Scientist: The starting design is an 89-residue minibinder against a universal stress protein from Pseudomonadota.

The target sequence is: MTKSILCAVDVQQVDDTKVLETADKLARLDGAQLDVITVVPSAGINLVASYFDENFQGQMVAETQKKLVEKVSSVLGAERNSEIRHLVATGSIYEEILEVAKKTGADLIVIGAHQPHLSEFLLGPNAARVVRHSKCSVYVVRN

The starting binder is: SPPKFSKYERESFFRAFTAVLKGKMTEKKIEKMARLILHVRGDKINDKNIKKVMEIVREMHELIKGKTLEEAVKKLKEKGYYDYIFKRQ

Predicted structure:
């Protein structure tokens, strides 16, 4: 059955609680490994770095890692959090989700659909691209 | 040629920019930040504009003294600096 689930969240925005809970429920049903990924979009960071010759990407990744661990712990509890792999990638959001899904051997990707600031589309651009290009099943969480 | 950022790239840029702004500020750094703002806005980069935007950078720096990165990002957005940098209305 399902052996590996990759759950994508955005730790900079506060609305992915339901996504995490859904992924956890699905993982528990089959005893699947749950991995949680967040992606730091790098184009803006790279522009800032080009002006100041400083390694902001390393600092942003480290801060993002801490926030990811804290978010998962607050939603799923500390004991469950210790069983979950926390993954931070940099780059294009949908491309990194798909690449990591390949590397982890994910059978299912769980992502959120909502984006109130994209009111003309039921599915945000990154979720749509993941659905379009994924080789495994994608579970889209709606509110 | 200003960059064409998605919403997520604007947020990522703004957080990184604010992190630089929280650090020690020299006149050279203030000028670099002003030039970056002008570049992102697509405004003409000349002495007049640089001096104007340097004062805006100093204002932003003062507003965020003693704040965490999260507090600083929130405060700068509340004061309209995000919308100013990205020319959003």
């Amino acid at each position: 059955m399902t052996k590996s689930i990759l759950c994508a969240v955005d730790v900079q925005q506060v609305d992915d609680t339901k996504v995490l809970e859904t992924a956890d429920k699905l993982a528990r049903l089959d005893g699947a490994q749950l991995d949680v990924i967040t992606v730091v979009p790098s184009a803006g960071i790279n522009l800032v770095a080009s002006y100041f010759d400083e390694n902001f990407q390393g600092q942003m990744v480290a801060e993002t890692q801490k926030k990811l661990v804290e978010k998962v712990s607050s939603v799923l509890g500390a004991e469950r959090n210790s069983e979950i792999r926390h993954l931070v990638a940099t780059g294009s959001i949908y491309e990194e989700i798909l690449e990591v899904a390949k590397k982890t051997g994910a059978d299912l990707i769980v992502i959120g659909a909502h984006q109130p600031h994209l009111s003309e589309f039921l599915l945000g651009p990154n979720a749509a691209r993941v659905v379009r290009h994924s080789k495994c099943s994608v579970y889209v969480v709606r509110n | 040629s200003p960059p064409k950022f998605s919403k997520y790239e604007r947020e990522s840029f703004f957080r990184a920019f604010t992190a630089v702004l929280k650090g020690k500020m020299t006149e050279k750094k203030i000028e670099k930040m002003a030039r970056l703002i002008l570049h992102v806005r697509g405004d003409k980069i000349n002495d007049k504009n640089i001096k104007k935007v340097m004062e805006i950078v100093r204002e932003m720096h003062e507003l965020i003294k003693g704040k965490t990165l999260e507090e600083a990002v929130k405060k700068l957005k509340e004061k309209g600096y995000y919308d100013y940098i990205f020319k959003r209305q």

How does it sit?

Colleague: Mainly through its first two helices. Binder Phe5, Phe13, Ala16 and Leu36 cover a largely nonpolar target stretch from Ala43 to Tyr51, while binder Val20, Lys29, Lys32 and Met33 gather around target Phe52. All the complexes are models, and the binding outcomes are predicted from them, not measured.

Scientist: Take R15K/L36Q. Binder Arg15 hydrogen-bonds to target Gln12 and touches Met60, and binder Leu36 rests on target Leu47, Val48 and Tyr51. What happens?

Colleague: This mutant is predicted to diminish binding greatly, and it has no reliable placement on the target. A polar glutamine may suit that nonpolar patch poorly, but the pair doesn't separate the two effects.

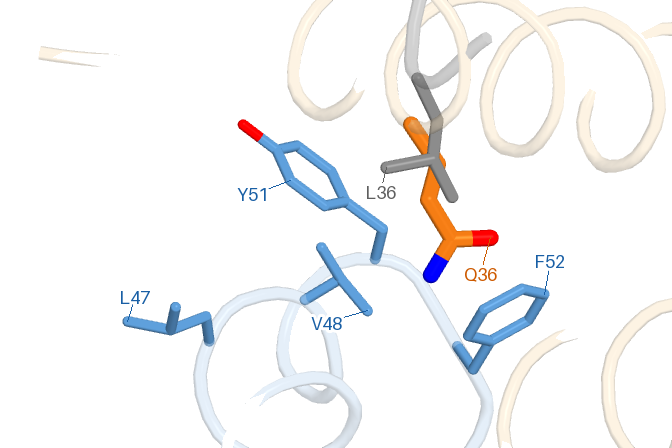
L36Q is shown by target Leu47, Val48, Tyr51 and Phe52, with the old side chain gray, the new one orange and target residues blue. Each close-up shows one of several predicted models, with close polar atoms joined by dashes; some don't hold up in repeat predictions, and the text doesn't count them.

Scientist: And E9V/S12V? Binder Glu9 touches target Ala43, and binder Ser12 hydrogen-bonds to the backbone of target Pro41.

Colleague: The score is essentially unchanged, so the start remains the working design. Both valines touch target Pro41, and binder Val12 also reaches target Val40 and Ile45. That packing may offset losing the hydrogen bond and some contacts from binder Phe5 and Ala16.

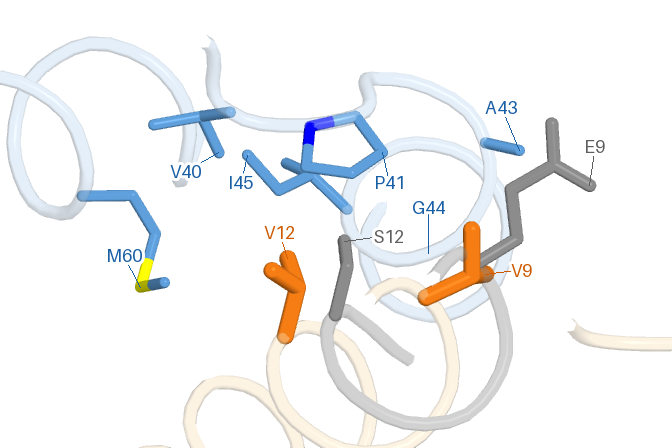
E9V/S12V is shown with target Val40, Pro41, Ala43 and Ile45.

Scientist: Binder Phe13 lies against target Gly44, Leu47 and Val48. What does F13Y do?

Colleague: Predicted binding holds steady. Tyrosine keeps the same partners, suggesting that the shared ring does the work. Binder Glu9 gains hydrogen bonds to the target backbone, without evident benefit.

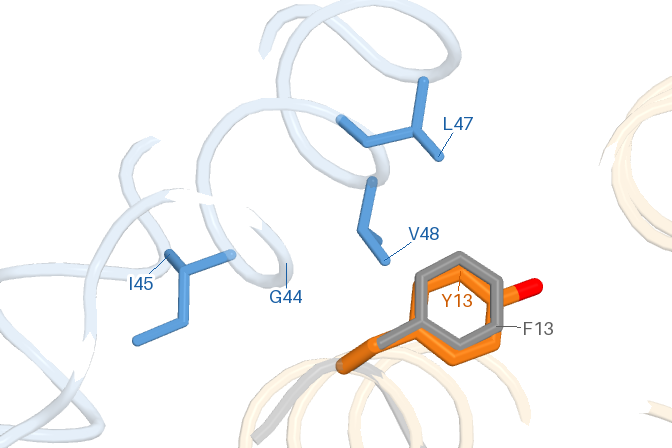
F13Y is shown against target Gly44, Leu47 and Val48.

Scientist: What about L36Y, replacing the leucine that meets target Leu47, Val48 and Tyr51?

Colleague: It is far inferior by the score, with no dependable bound arrangement. This substitution stands alone, so position 36 is clearly sensitive. Tyrosine is probably too bulky or polar for the space leucine fills.

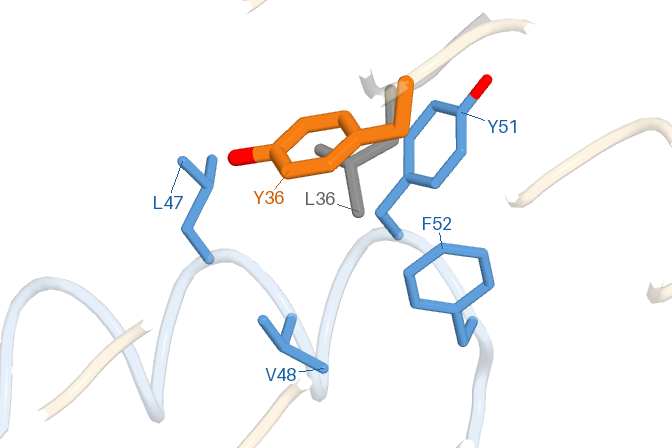
L36Y is shown beside target Leu47, Val48, Tyr51 and Phe52.

Scientist: R15N/K32D changes the arginine on target Gln12 and Met60, and a lysine that touches target Phe52 and hydrogen-bonds to the Tyr51 backbone. How does it fare?

Colleague: About level with the working design. Binder Asn15 only grazes the arginine's partners, and binder Asp32 keeps target Phe52 but drops the hydrogen bond. The salt bridge from binder Glu70 to target Lys67 also goes, so these polar links look dispensable.

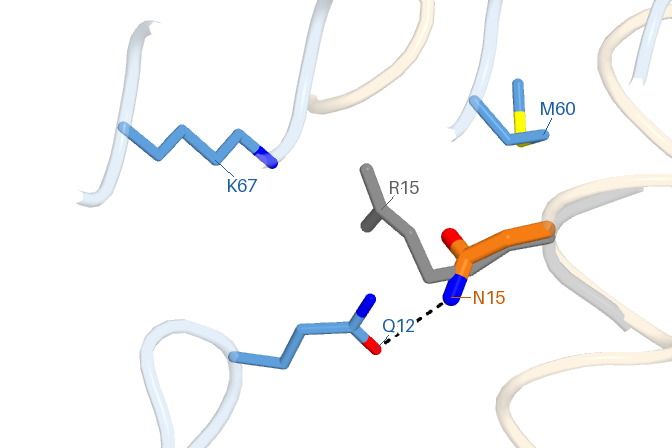
R15N is shown with target Gln12, Met60 and Lys67.

Scientist: Binder Lys7 has no lasting contact with the target. What comes of K7P?

Colleague: Predicted binding hardly moves. Proline makes no regular contact either, though binder Ser12 now touches target Ile45. Proline often disrupts helices, but is probably tolerated this near the beginning of one.

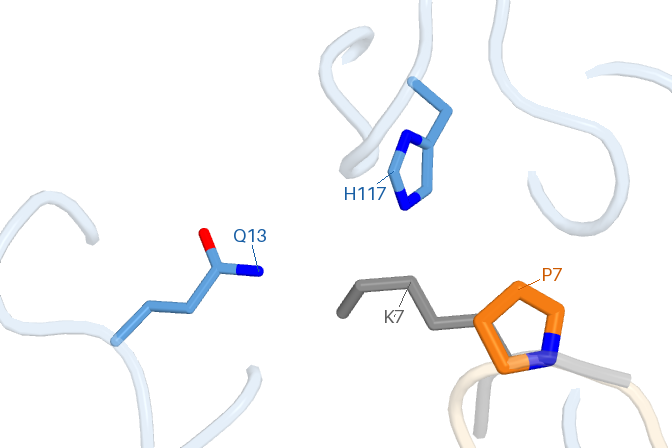
K7P is shown with target Gln13 and His117.

Scientist: And R15M? Besides touching target Gln12 and Met60, the arginine sits near the positive charge of target Lys67.

Colleague: It is comparable by the score. Methionine keeps both packing partners and removes the like charge, but the hydrogen bond disappears, as does binder Glu70's salt bridge. The gains and losses may cancel.

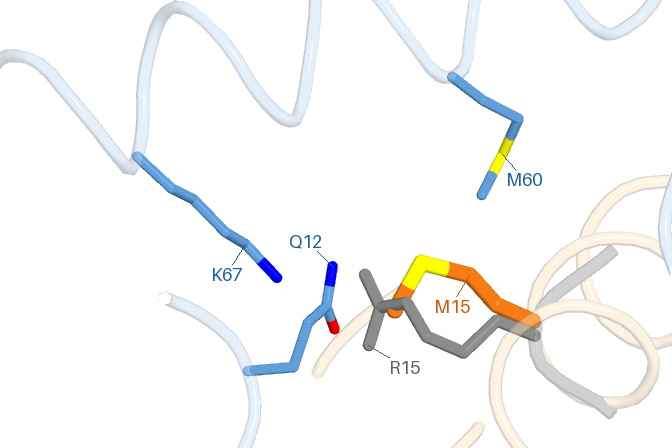
R15M is shown near target Gln12, Met60 and Lys67.

Scientist: Consider Y8M/L36D. Binder Tyr8 touches target Ile93 and hydrogen-bonds to Gln115, while the leucine covers target Leu47, Val48 and Tyr51.

Colleague: That pair is predicted to diminish binding sharply, and the model cannot place the binder with confidence. Burying aspartate's charge against nonpolar side chains is the likely cost, consistent with the other replacements of binder Leu36, though Y8M may contribute.

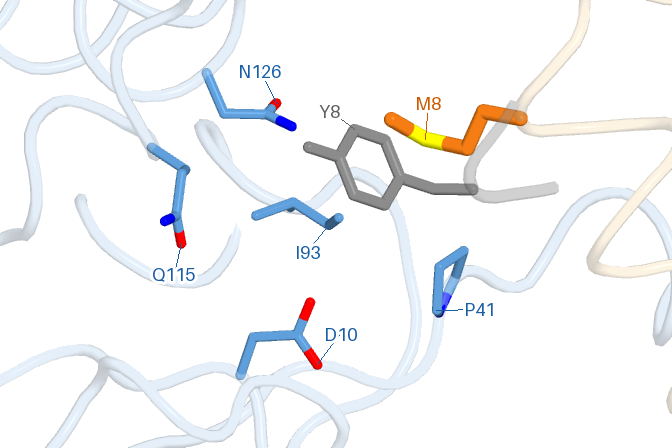
Y8M is shown with target Pro41, Ile93 and Gln115.

Scientist: What of K7D/E9Y, where the lysine has no stable partner and the glutamate touches target Ala43?

Colleague: The mutant is much inferior by the score. It yields no trustworthy complex, so contacts can't explain why. Each position tolerated a different substitution, and either change, or their combination, could be responsible.

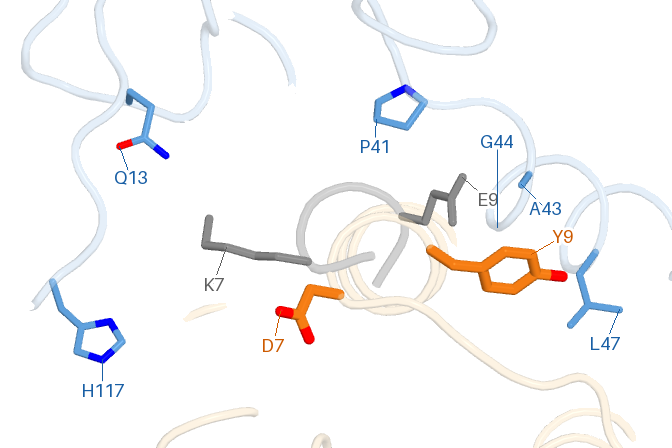
K7D/E9Y is shown with target Gln13, Pro41, Ala43 and Gly44.

Scientist: S12A/E70R alters the serine bonded to target Pro41's backbone and the glutamate paired with target Lys67. What is predicted?

Colleague: No appreciable change, so the working design is still the start. Binder Ala12 nestles against target Pro41 and Ile45, while binder Arg70 puts a like charge near target Lys67. Neither original polar interaction seems essential.

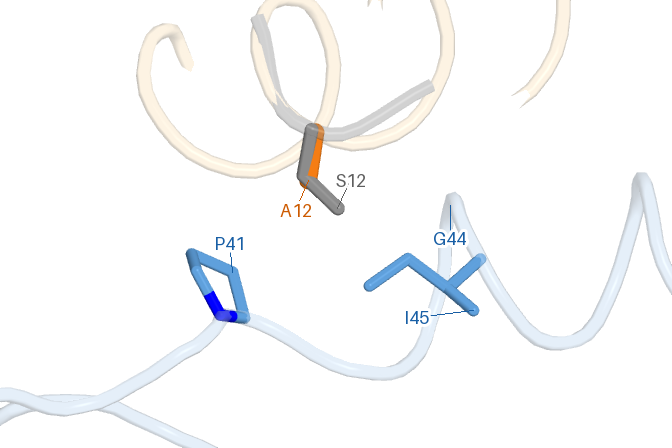
S12A is shown by target Pro41, Gly44 and Ile45.

Scientist: Binder Ala19 makes no consistent contact. How does A19I compare?

Colleague: It is predicted to boost binding and joins the working design. Isoleucine reaches target Phe56, Gln59 and Met60, probably burying surface that alanine was too short to cover. Binder Lys29 also trades its contact with target Phe52 for a salt bridge to Glu54.

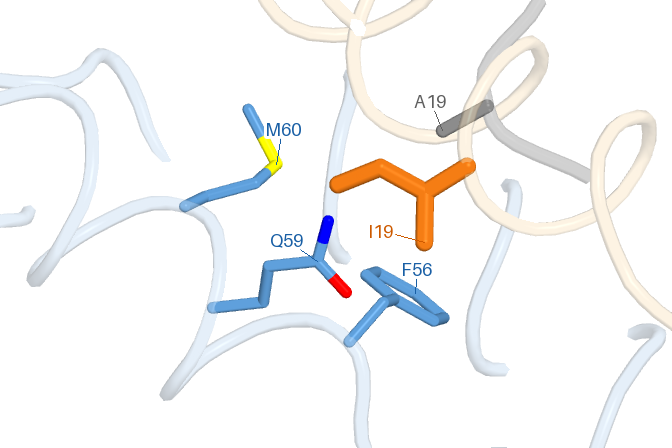
A19I is shown against target Phe56, Gln59 and Met60.

Scientist: On that background, what about Y8A/S12G? The tyrosine leans on target Ile93, and the serine still bonds to target Pro41.

Colleague: This one is inferior by the score and is set aside. Binder Ala8 touches target Pro41 instead of Ile93, and binder Gly12 merely brushes target Ile45 and Met60. Lost packing or glycine's tendency to loosen a helix could account for it.

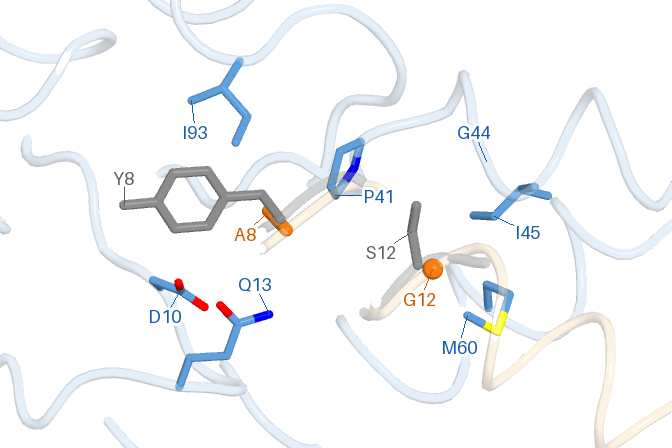
Y8A/S12G is shown with target Pro41, Ile45, Met60 and Ile93.

Scientist: In M33A/E70D, the methionine touches target Phe52 and the glutamate pairs with target Lys67. What follows?

Colleague: The mutant is superior by the score, and both substitutions carry forward. Binder Asp70 keeps the salt bridge. Binder Ala33 scarcely reaches target Phe52, but binder Phe17 now meets that ring. A smaller side chain may let the surfaces settle together, although neither substitution can be credited alone.

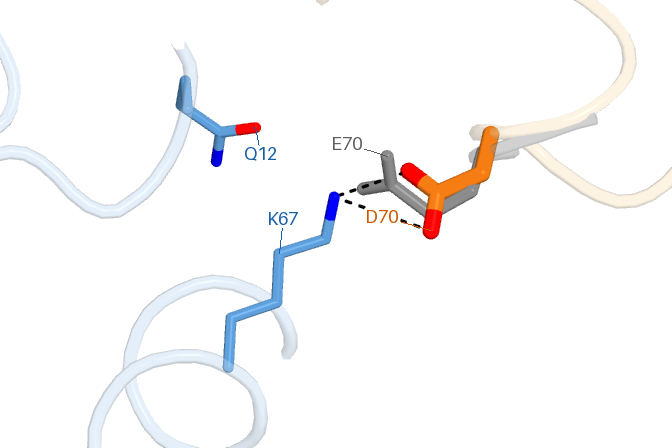
E70D is shown with target Gln12 and Lys67.

Scientist: Binder Gly23 lies in a loop, without a regular target partner. What does G23R do?

Colleague: It is predicted to boost binding, giving a new working design. Arginine forms a salt bridge with target Glu54, lies against Phe56, and hydrogen-bonds to Gln59 and the Asn55 backbone. Its long stem and charged tip appear well matched to this mixed aromatic and polar surface.

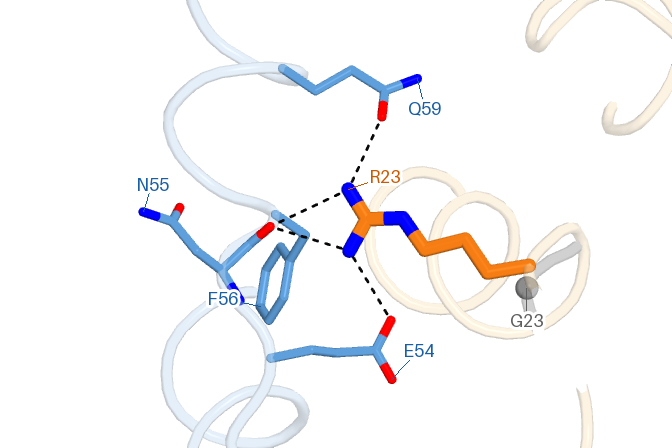
G23R is shown with target Glu54, Asn55, Phe56 and Gln59.

Scientist: And R23Y, exchanging that arginine on target Glu54, Asn55, Phe56 and Gln59 for an aromatic residue?

Colleague: Predicted binding is diminished, so arginine stays. Tyrosine finds no lasting contact, presumably because it lacks the charge and flexible reach.

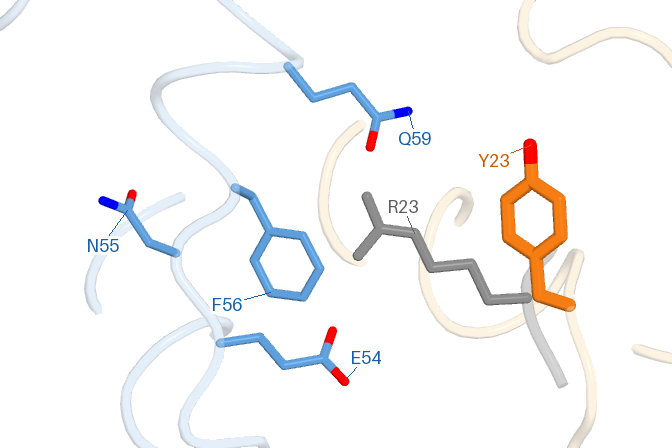
R23Y is shown near target Glu54, Asn55, Phe56 and Gln59.

Scientist: Binder Arg35 just skims target Tyr51. What about R35L?

Colleague: It is neutral by the score and isn't kept. Leucine touches the same ring just as lightly, suggesting a peripheral position.

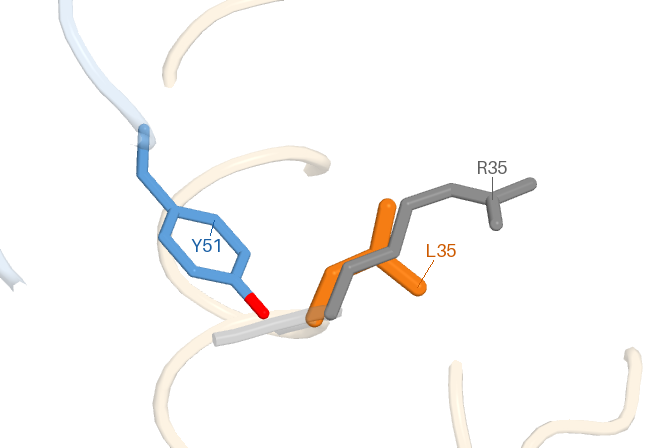
R35L is shown beside target Tyr51.

Scientist: Binder Ile19 sits on target Phe56, Gln59 and Met60. How does I19R fare?

Colleague: It is predicted to diminish binding, so isoleucine remains. Arginine hydrogen-bonds to target Gln59 and forms a salt bridge with Glu63, but gives up the packing, and binder Arg23 loses its bond to target Asn55. The new polar links apparently don't repay those losses.

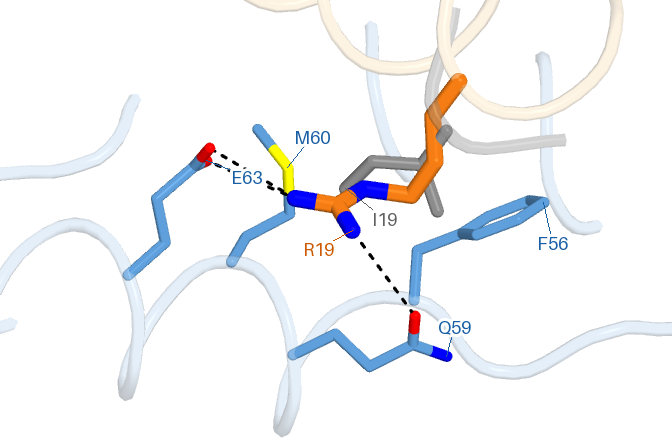
I19R is shown with target Phe56, Gln59, Met60 and Glu63.

Scientist: Which design ranks highest overall?

Colleague: The one carrying A19I/G23R/M33A/E70D, which is far superior to the start by the score and has a confidently modelled interface.

Its sequence is: SPPKFSKYERESFFRAFTIVLKRKMTEKKIEKAARLILHVRGDKINDKNIKKVMEIVREMHELIKGKTLDEAVKKLKEKGYYDYIFKRQ

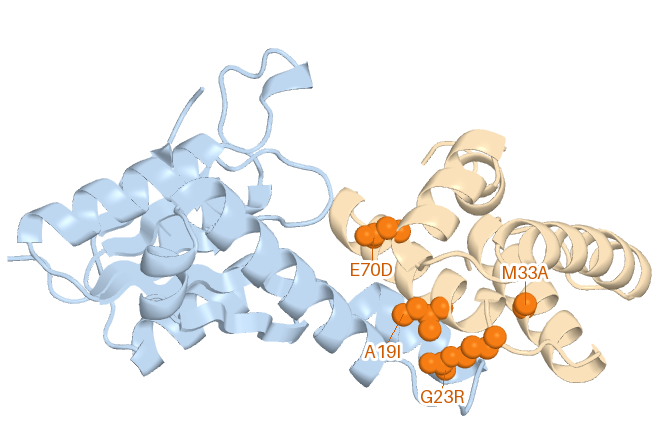
The whole final complex shows the target in pale blue and the binder in pale orange, with the A19I/G23R/M33A/E70D side chains as orange spheres.

Scientist: So what does this target want from a binder?

Colleague: The predictions favor a nonpolar core with well-placed polar contacts at its edge. Binder Phe5, Phe13, Ala16 and Leu36 cover the target helix around Leu47 and Val48, with leucine preferred at 36 and either phenylalanine or tyrosine at 13. Binder Phe17 and Val20 meet target Phe52. Binder position 19 favors a branched hydrophobic side chain against target Phe56 and Met60, and position 23 favors arginine reaching target Glu54 and Gln59. Alanine at 33 and aspartate at 70 are supported only as a pair, while binder positions 15 and 35 look permissive.

The predictions argue against polar, charged or bulky aromatic residues at binder position 36, arginine at 19 and tyrosine at 23, and against the pairs Y8A/S12G and K7D/E9Y. Here an added salt bridge is not expected to help if it costs good hydrophobic packing.